The target is a bacterial TIGR04076 family protein: MSEWKFDWKRFQKHNKYTDEEMKTFMNDPVRAKAAPMLFSPAILKKNMIIEVVESHGCSAGLKPGDKLVFRALGILDPSKSSPWCAQAMGEFGGIANLLQDRYAAGLDPNDSIWKYFSCMDCGPKHGWGQVIMKVYVEDEK

The starting binder is a nanobody, numbered sequentially along its chain: EVQLVESGGGLVQTGDSLRLSCAASGSFISLREMAWFRQAPGKQRELVARVLGEFVVSYADFAKVRFTISRDTAKQTVYLQMSSLRPEDTAVYYCAVEIGDKLYWGQGTQVTVSS

Predicted complex (target, then binder):
Amino acid sequence: MSEWKFDWKRFQKHNKYTDEEMKTFMNDPVRAKAAPMLFSPAILKKNMIIEVVESHGCSAGLKPGDKLVFRALGILDPSKSSPWCAQAMGEFGGIANLLQDRYAAGLDPNDSIWKYFSCMDCGPKHGWGQVIMKVYVEDEK
Amino acid sequence: EVQLVESGGGLVQTGDSLRLSCAASGSFISLREMAWFRQAPGKQRELVARVLGEFVVSYADFAKVRFTISRDTAKQTVYLQMSSLRPEDTAVYYCAVEIGDKLYWGQGTQVTVSS
Repeated sequence: MSEWKFDWKRFQKHNKYTDEEMKTFMNDPVRAKAAPMLFSPAILKKNMIIEVVESHGCSAGLKPGDKLVFRALGILDPSKSSPWCAQAMGEFGGIANLLQDRYAAGLDPNDSIWKYFSCMDCGPKHGWGQVIMKVYVEDEK
Repeated sequence: EVQLVESGGGLVQTGDSLRLSCAASGSFISLREMAWFRQAPGKQRELVARVLGEFVVSYADFAKVRFTISRDTAKQTVYLQMSSLRPEDTAVYYCAVEIGDKLYWGQGTQVTVSS
């Protein structure tokens, strides 16, 4: 049976790391452990889903059930995603980092206490509206 | 909507090297698992090598030393570099891509290694 192996030479070449930069990277046991995990089958075959669960006053028309699908926990798949409001996108980088960090630590990303977040809008009293979204991870289908 | 086109097969002699190419098209090809399989006459199709994303590779035992899978993301092409070829490597070599639970195949390219 063939086992998957992470190819460190390809990683160095892709990131254009010098030999010194690679040595610095590998001298951090957390990063050295995390890279093969983050580029593993466990991650590359997963989707991060951001799903609208509540919406009020949204001029962009976001409504419950609308989704964004991010392959490999970070790459937007427009063919499986709803049209989206730019003001509801501000947290996605941080959320992707959170989920990746949980995977790298061997934790289930779906057990995060930070499952819900809002768009940047403050609601009708001081802004326009508000959208509440949740994040979860599921297998690519 | 995925297309795989293999090339680079041919007739070579024992000890020769050969590089197979698989030109791939489709959404998110660079993230997907791609593989080379081979099928010798009268035998079942067998895995030779696979690559997942850009950095993760796997080889069959018979291929570990003599074959190298690689990927050029800019060209959306996967290669199989074969060296020290033997008559037992004679087969049709197929490129495959995994999308969801399914494999999609190219047409195959014939490699024949003479004594």

Every structure and effect on binding here is a prediction model's informed guess, and none has been measured.

## Candidate 1: Tyr59→Trp

We begin in the binder's CDR2 with Tyr59→Trp, which is predicted to impair binding severely. In the parent, our best design so far, Tyr59 makes a backbone hydrogen bond to the target's Ser2. With tryptophan, the model cannot place the binder reliably. That bond should be available to either residue, so the larger ring may be the difficulty.

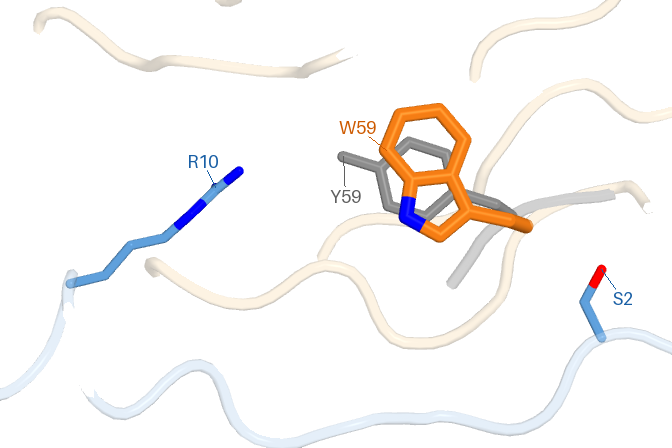
Tyr59→Trp laid onto the parent's pose near target Ser2 and Arg10, with the old side chain gray, the new one orange and target residues blue. Here and below, any dashes link polar atoms that lie close in one sampled model; a bond that most other predictions lack is treated as absent in the text.

## Candidate 2: Glu54→His

Glu54→His, also in CDR2, ranks level with the parent. The glutamate lies against the target's helical His14 and hydrogen-bonds to it. Histidine keeps the contact but gives up the bond and the negative charge, which suggests that neither matters much here. We keep glutamate.

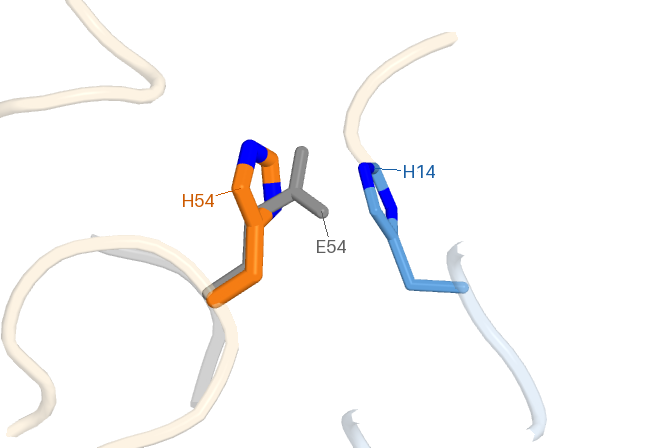
Glu54→His beside target His14.

## Candidate 3: Arg32→Tyr

In CDR1, Arg32→Tyr leaves predicted affinity about the same. Arginine forms a salt bridge with the target's Glu140 but sits near another positive charge, the target's Arg71. Tyrosine rests against both and hydrogen-bonds to target Asp77.

Elsewhere, binder Leu31 gains contact and a backbone hydrogen bond with that arginine, and binder Val56 reaches target Pro41, while binder Phe28 loses touch with target Arg71 and Ile75. Gains and losses seem to cancel, and Arg32 stays.

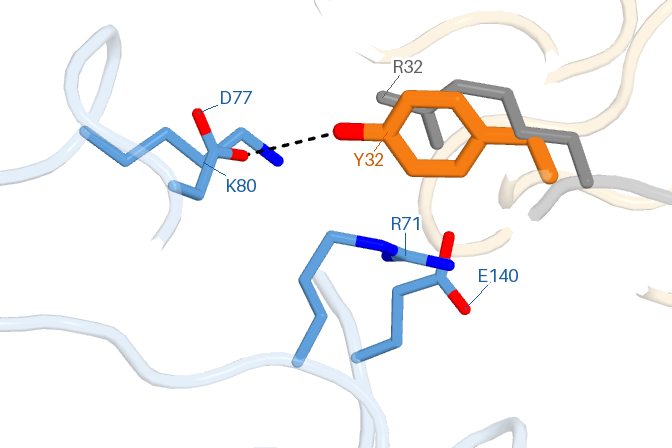
Arg32→Tyr with target Arg71, Asp77, Lys80 and Glu140.

## Candidate 4: Ser30→Ile

Ser30→Ile, in the same loop, is predicted to improve binding. Serine has no lasting contact with the target, whereas Ile30 makes a backbone hydrogen bond to Arg71 on a target strand. Since the bond uses the main chain, the branched, hydrophobic side chain probably helps indirectly, perhaps by settling the loop near target Ile75. This candidate becomes the parent.

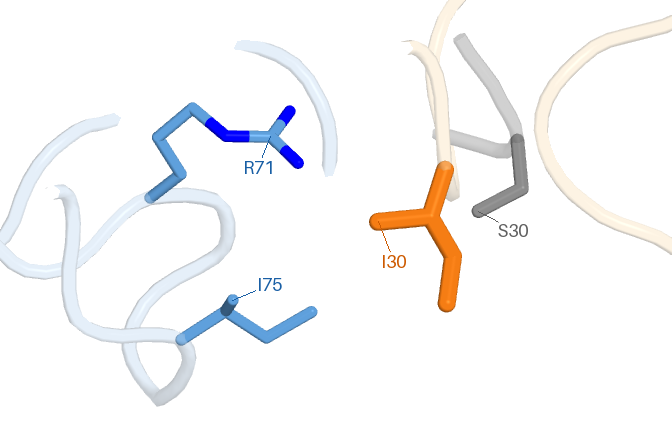
Ser30→Ile with target Arg71 and Ile75.

## Candidate 5: Ser58→Arg

Back in CDR2, Ser58→Arg scores far below the parent. The small serine hydrogen-bonds to the backbone of target Ser2 and nestles against target Trp4. Arginine leaves no trustworthy picture of the complex. A long, charged side chain plausibly cannot fit where the target's N-terminal segment runs so close, and we retain serine.

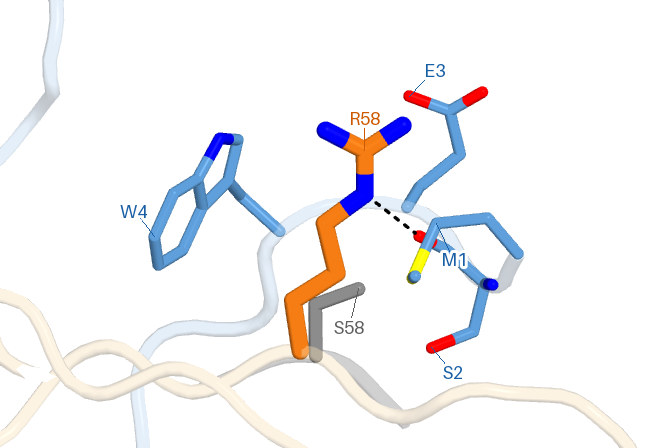
Ser58→Arg with target Met1, Ser2, Glu3 and Trp4.

## Candidate 6: Arg50→Ile

With Arg50→Ile in CDR2, predicted affinity decreases sharply. The parent's arginine lies against the target's Trp4, while the candidate has no dependable binding arrangement. Arginine offers an aromatic ring a long aliphatic stem and a flat, positive tip. Isoleucine may be too short to replace that surface, so the edit is dropped.

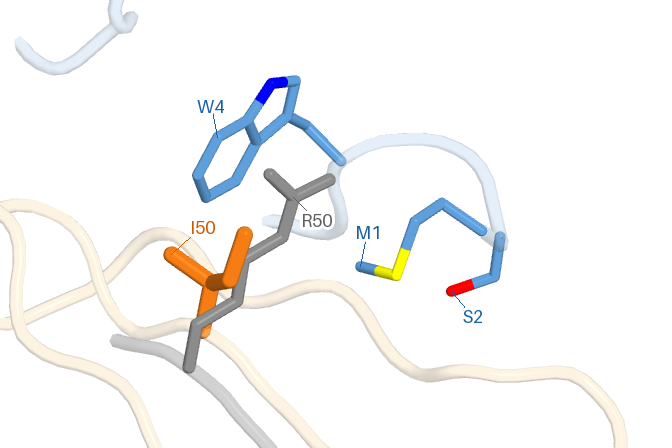
Arg50→Ile with target Met1, Ser2 and Trp4.

## Candidate 7: Glu54→Asp

Glu54→Asp is predicted to be tolerated, with no clear gain. In the current parent, the binder's Glu54 simply leans on target His14. The shorter aspartate keeps that contact and adds a hydrogen bond. Losing such a bond made little difference earlier, and gaining one makes little now, perhaps because water competes for these polar groups. The parent stands.

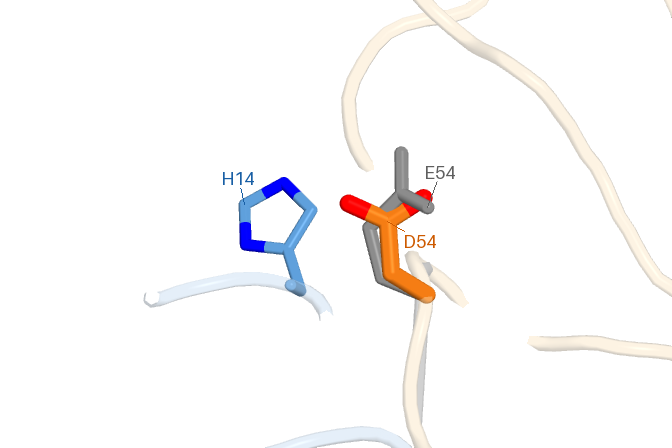
Glu54→Asp beside target His14.

## Candidate 8: Leu52→His

The CDR2 edit Leu52→His ranks much lower than the parent. Leucine sits in a hydrophobic patch formed by the target's Trp4, Pro41 and Leu44. With histidine, the binder's position becomes uncertain. The likely cost is burying a rigid, polar ring among side chains that offer it few hydrogen-bond partners. Leucine remains.

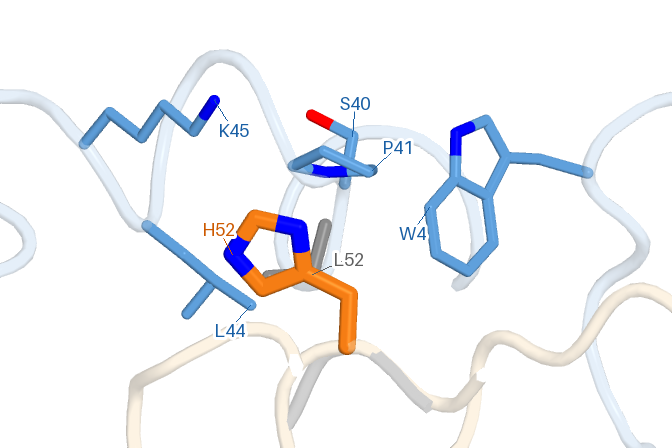
Leu52→His with target Trp4, Ser40, Pro41, Leu44 and Lys45.

## Candidate 9: Ser58→Phe

Ser58→Phe is predicted to be highly damaging. One could imagine the ring stacking on target Trp4, but it replaces the serine that touches this residue and bonds to the target's Ser2 backbone, and no convincing complex emerges. Arginine and phenylalanine differ in chemistry yet fare alike, pointing to their bulk, the missing hydroxyl, or both. We keep serine.

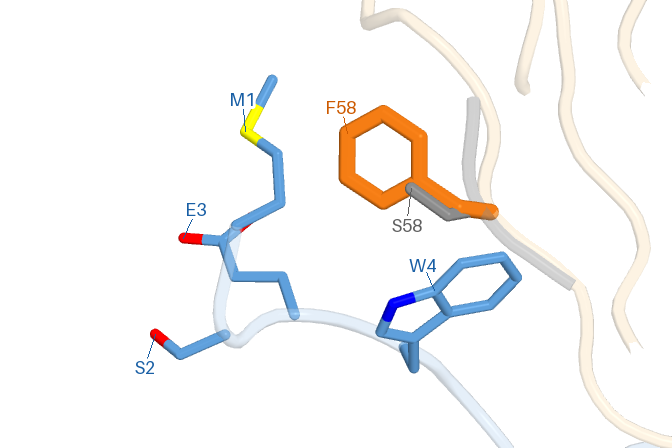
Ser58→Phe with target Met1, Ser2, Glu3 and Trp4.

## Candidate 10: Phe55→Ile

Predicted affinity falls steeply with Phe55→Ile in CDR2. The phenylalanine is surrounded by the target's Phe6, Arg10, Phe11, His14 and Phe39, and its backbone hydrogen-bonds to that of target Asp7. The model finds no reliable placement for the isoleucine candidate. Hydrophobicity alone seems insufficient: this aromatic pocket probably needs a broad, flat ring. Phe55 stays.

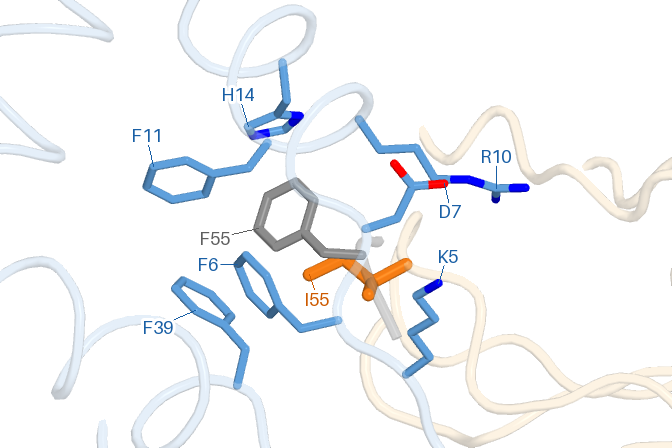
Phe55→Ile laid onto the parent's pose among target Lys5, Phe6, Asp7, Arg10, Phe11, His14 and Phe39.

## Candidate 11: Phe28→Gln

Phe28→Gln, in CDR1, scores above the parent. By this stage the phenylalanine only grazes target Arg71, and glutamine makes no persistent contact, so the contacts do not explain the gain. A polar side chain may simply suit a position that the target hardly covers. We carry Gln28 forward alongside Ile30.

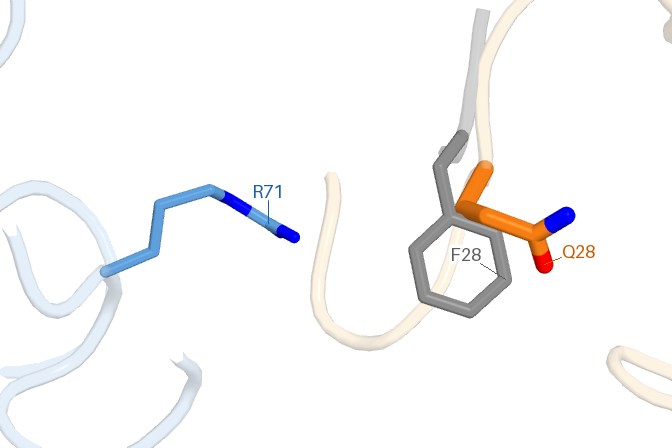
Phe28→Gln near target Arg71.

## Candidate 12: Val56→Met

Val56→Met, in CDR2, is predicted to be advantageous. Valine touches the target's Trp4 and Phe6. Methionine keeps those contacts and extends to target Lys5, Pro36, Phe39 and Ser40. Its long, flexible side chain appears to fill a largely hydrophobic space between the N-terminal segment and a helical stretch that valine cannot reach. Met56 joins the parent.

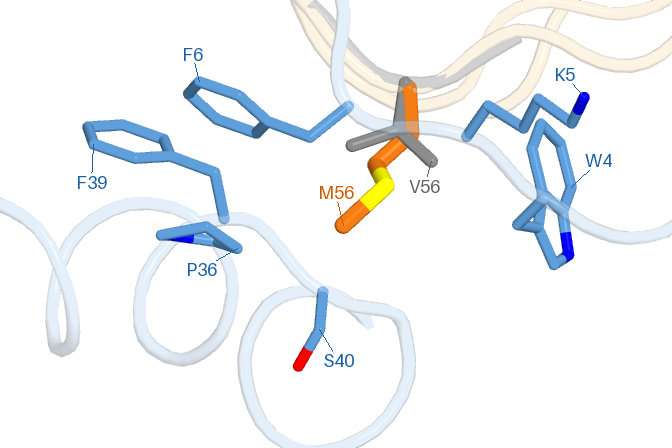
Val56→Met among target Trp4, Lys5, Phe6, Pro36, Phe39 and Ser40.

## Candidate 13: Asp101→Glu

In CDR3, Asp101→Glu scores on a par with the parent. Both side chains merely brush Glu140 and Lys141 at the target's C-terminus. The extra methylene preserves the charge and creates no firm interaction, as we might expect at the fringe of an interface. Aspartate is retained.

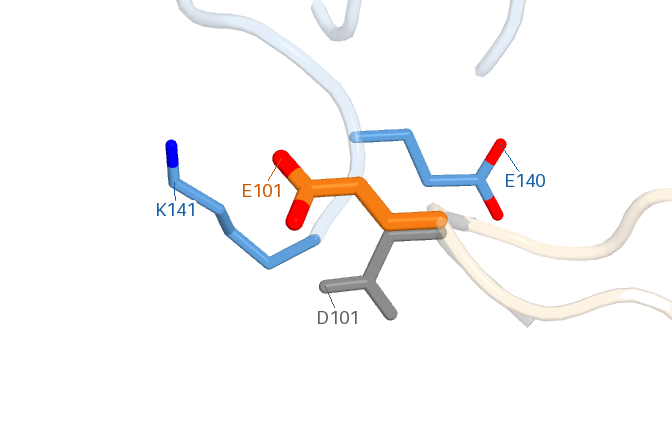
Asp101→Glu near target Glu140 and Lys141.

## Candidate 14: Leu103→Thr

Leu103→Thr, further along CDR3, has no appreciable effect on predicted binding. Neither leucine nor the smaller, more polar threonine holds a contact with the target, which presumably explains the indifference. The parent is unchanged.

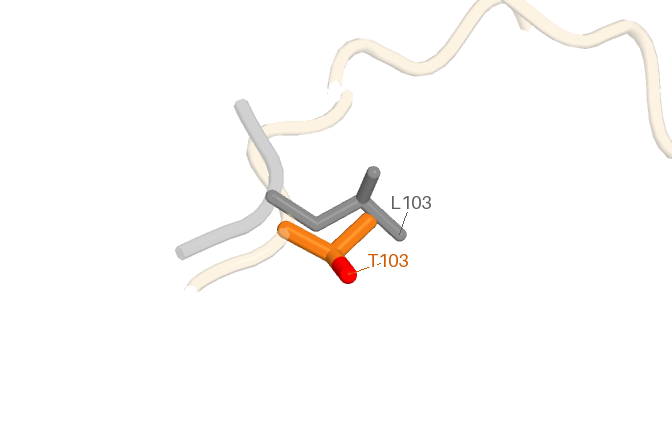
Leu103→Thr, with no target residue close enough to be drawn.

## Candidate 15: Glu54→Asp

Glu54→Asp, now in a parent carrying Gln28 and Met56, again ranks about the same. Glutamate rests against target His14, while aspartate this time only skims target Arg10 and His14. The contacts vary but the outcome holds, suggesting that this side chain contributes little. Glu54 stays.

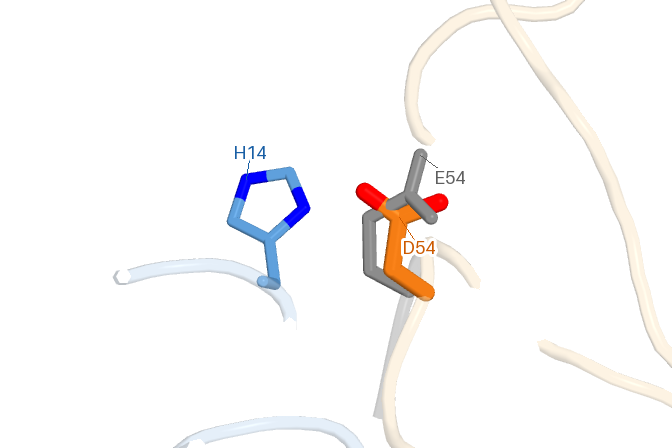
Glu54→Asp beside target His14 in the updated parent.

## Candidate 16: Met56→Ser

Met56→Ser is predicted to impair binding. Serine hydrogen-bonds to the backbone of target Phe39 but gives up methionine's broad contact, from target Trp4 and Phe6 across to Pro36 and Ser40. Binder Leu52 also loses touch with target Lys45, and a backbone hydrogen bond to target Arg10 shifts from the binder's Ile69 to the binder's own Arg71. The new polar bond apparently cannot pay for the emptied space, so we keep methionine.

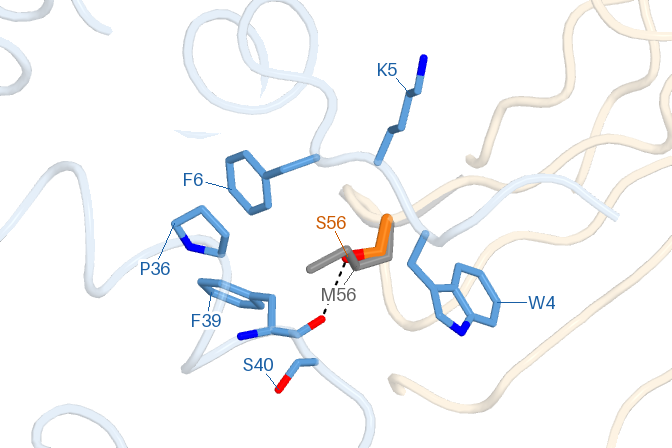
Met56→Ser among target Trp4, Lys5, Phe6, Pro36, Phe39 and Ser40.

## What this target wants

The best design carries Phe28→Gln, Ser30→Ile and Val56→Met: EVQLVESGGGLVQTGDSLRLSCAASGSQIILREMAWFRQAPGKQRELVARVLGEFMVSYADFAKVRFTISRDTAKQTVYLQMSSLRPEDTAVYYCAVEIGDKLYWGQGTQVTVSS

It ranks far higher than the starting nanobody, and its predicted interface is moderately confident.

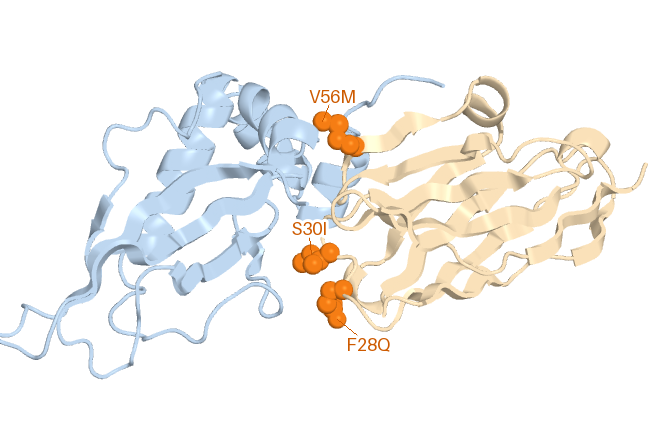
The whole final complex, target pale blue and binder pale orange, with side chains that differ from the start as orange spheres.

The predictions favor an interface carried by the binder's CDR2. They call for an aromatic ring at 55 beside target Phe6, Phe11 and Phe39, an aliphatic residue at 52 against target Pro41 and Leu44, and a long hydrophobic side chain at 56. Around target Trp4 they favor arginine at 50 and a small serine at 58. Binder residues 55, 57 and 59 pair their backbones with the target's N-terminal segment, and Tyr59 also hydrogen-bonds to target Arg10.

In CDR1, the predictions prefer isoleucine at 30, which finishes against target Ile75, and polar glutamine at 28. Binder Glu33 and Glu98 form salt bridges with target Lys45, though neither was tested. Positions 32, 54, 101 and 103 accept the substitutions tried without clear benefit.

The predictions argue against enlarging 58 or 59, shortening 50, removing the ring at 55, and putting polar side chains at 52 or 56. Above all, they favor a close, well-filled fit around the target's aromatic residues.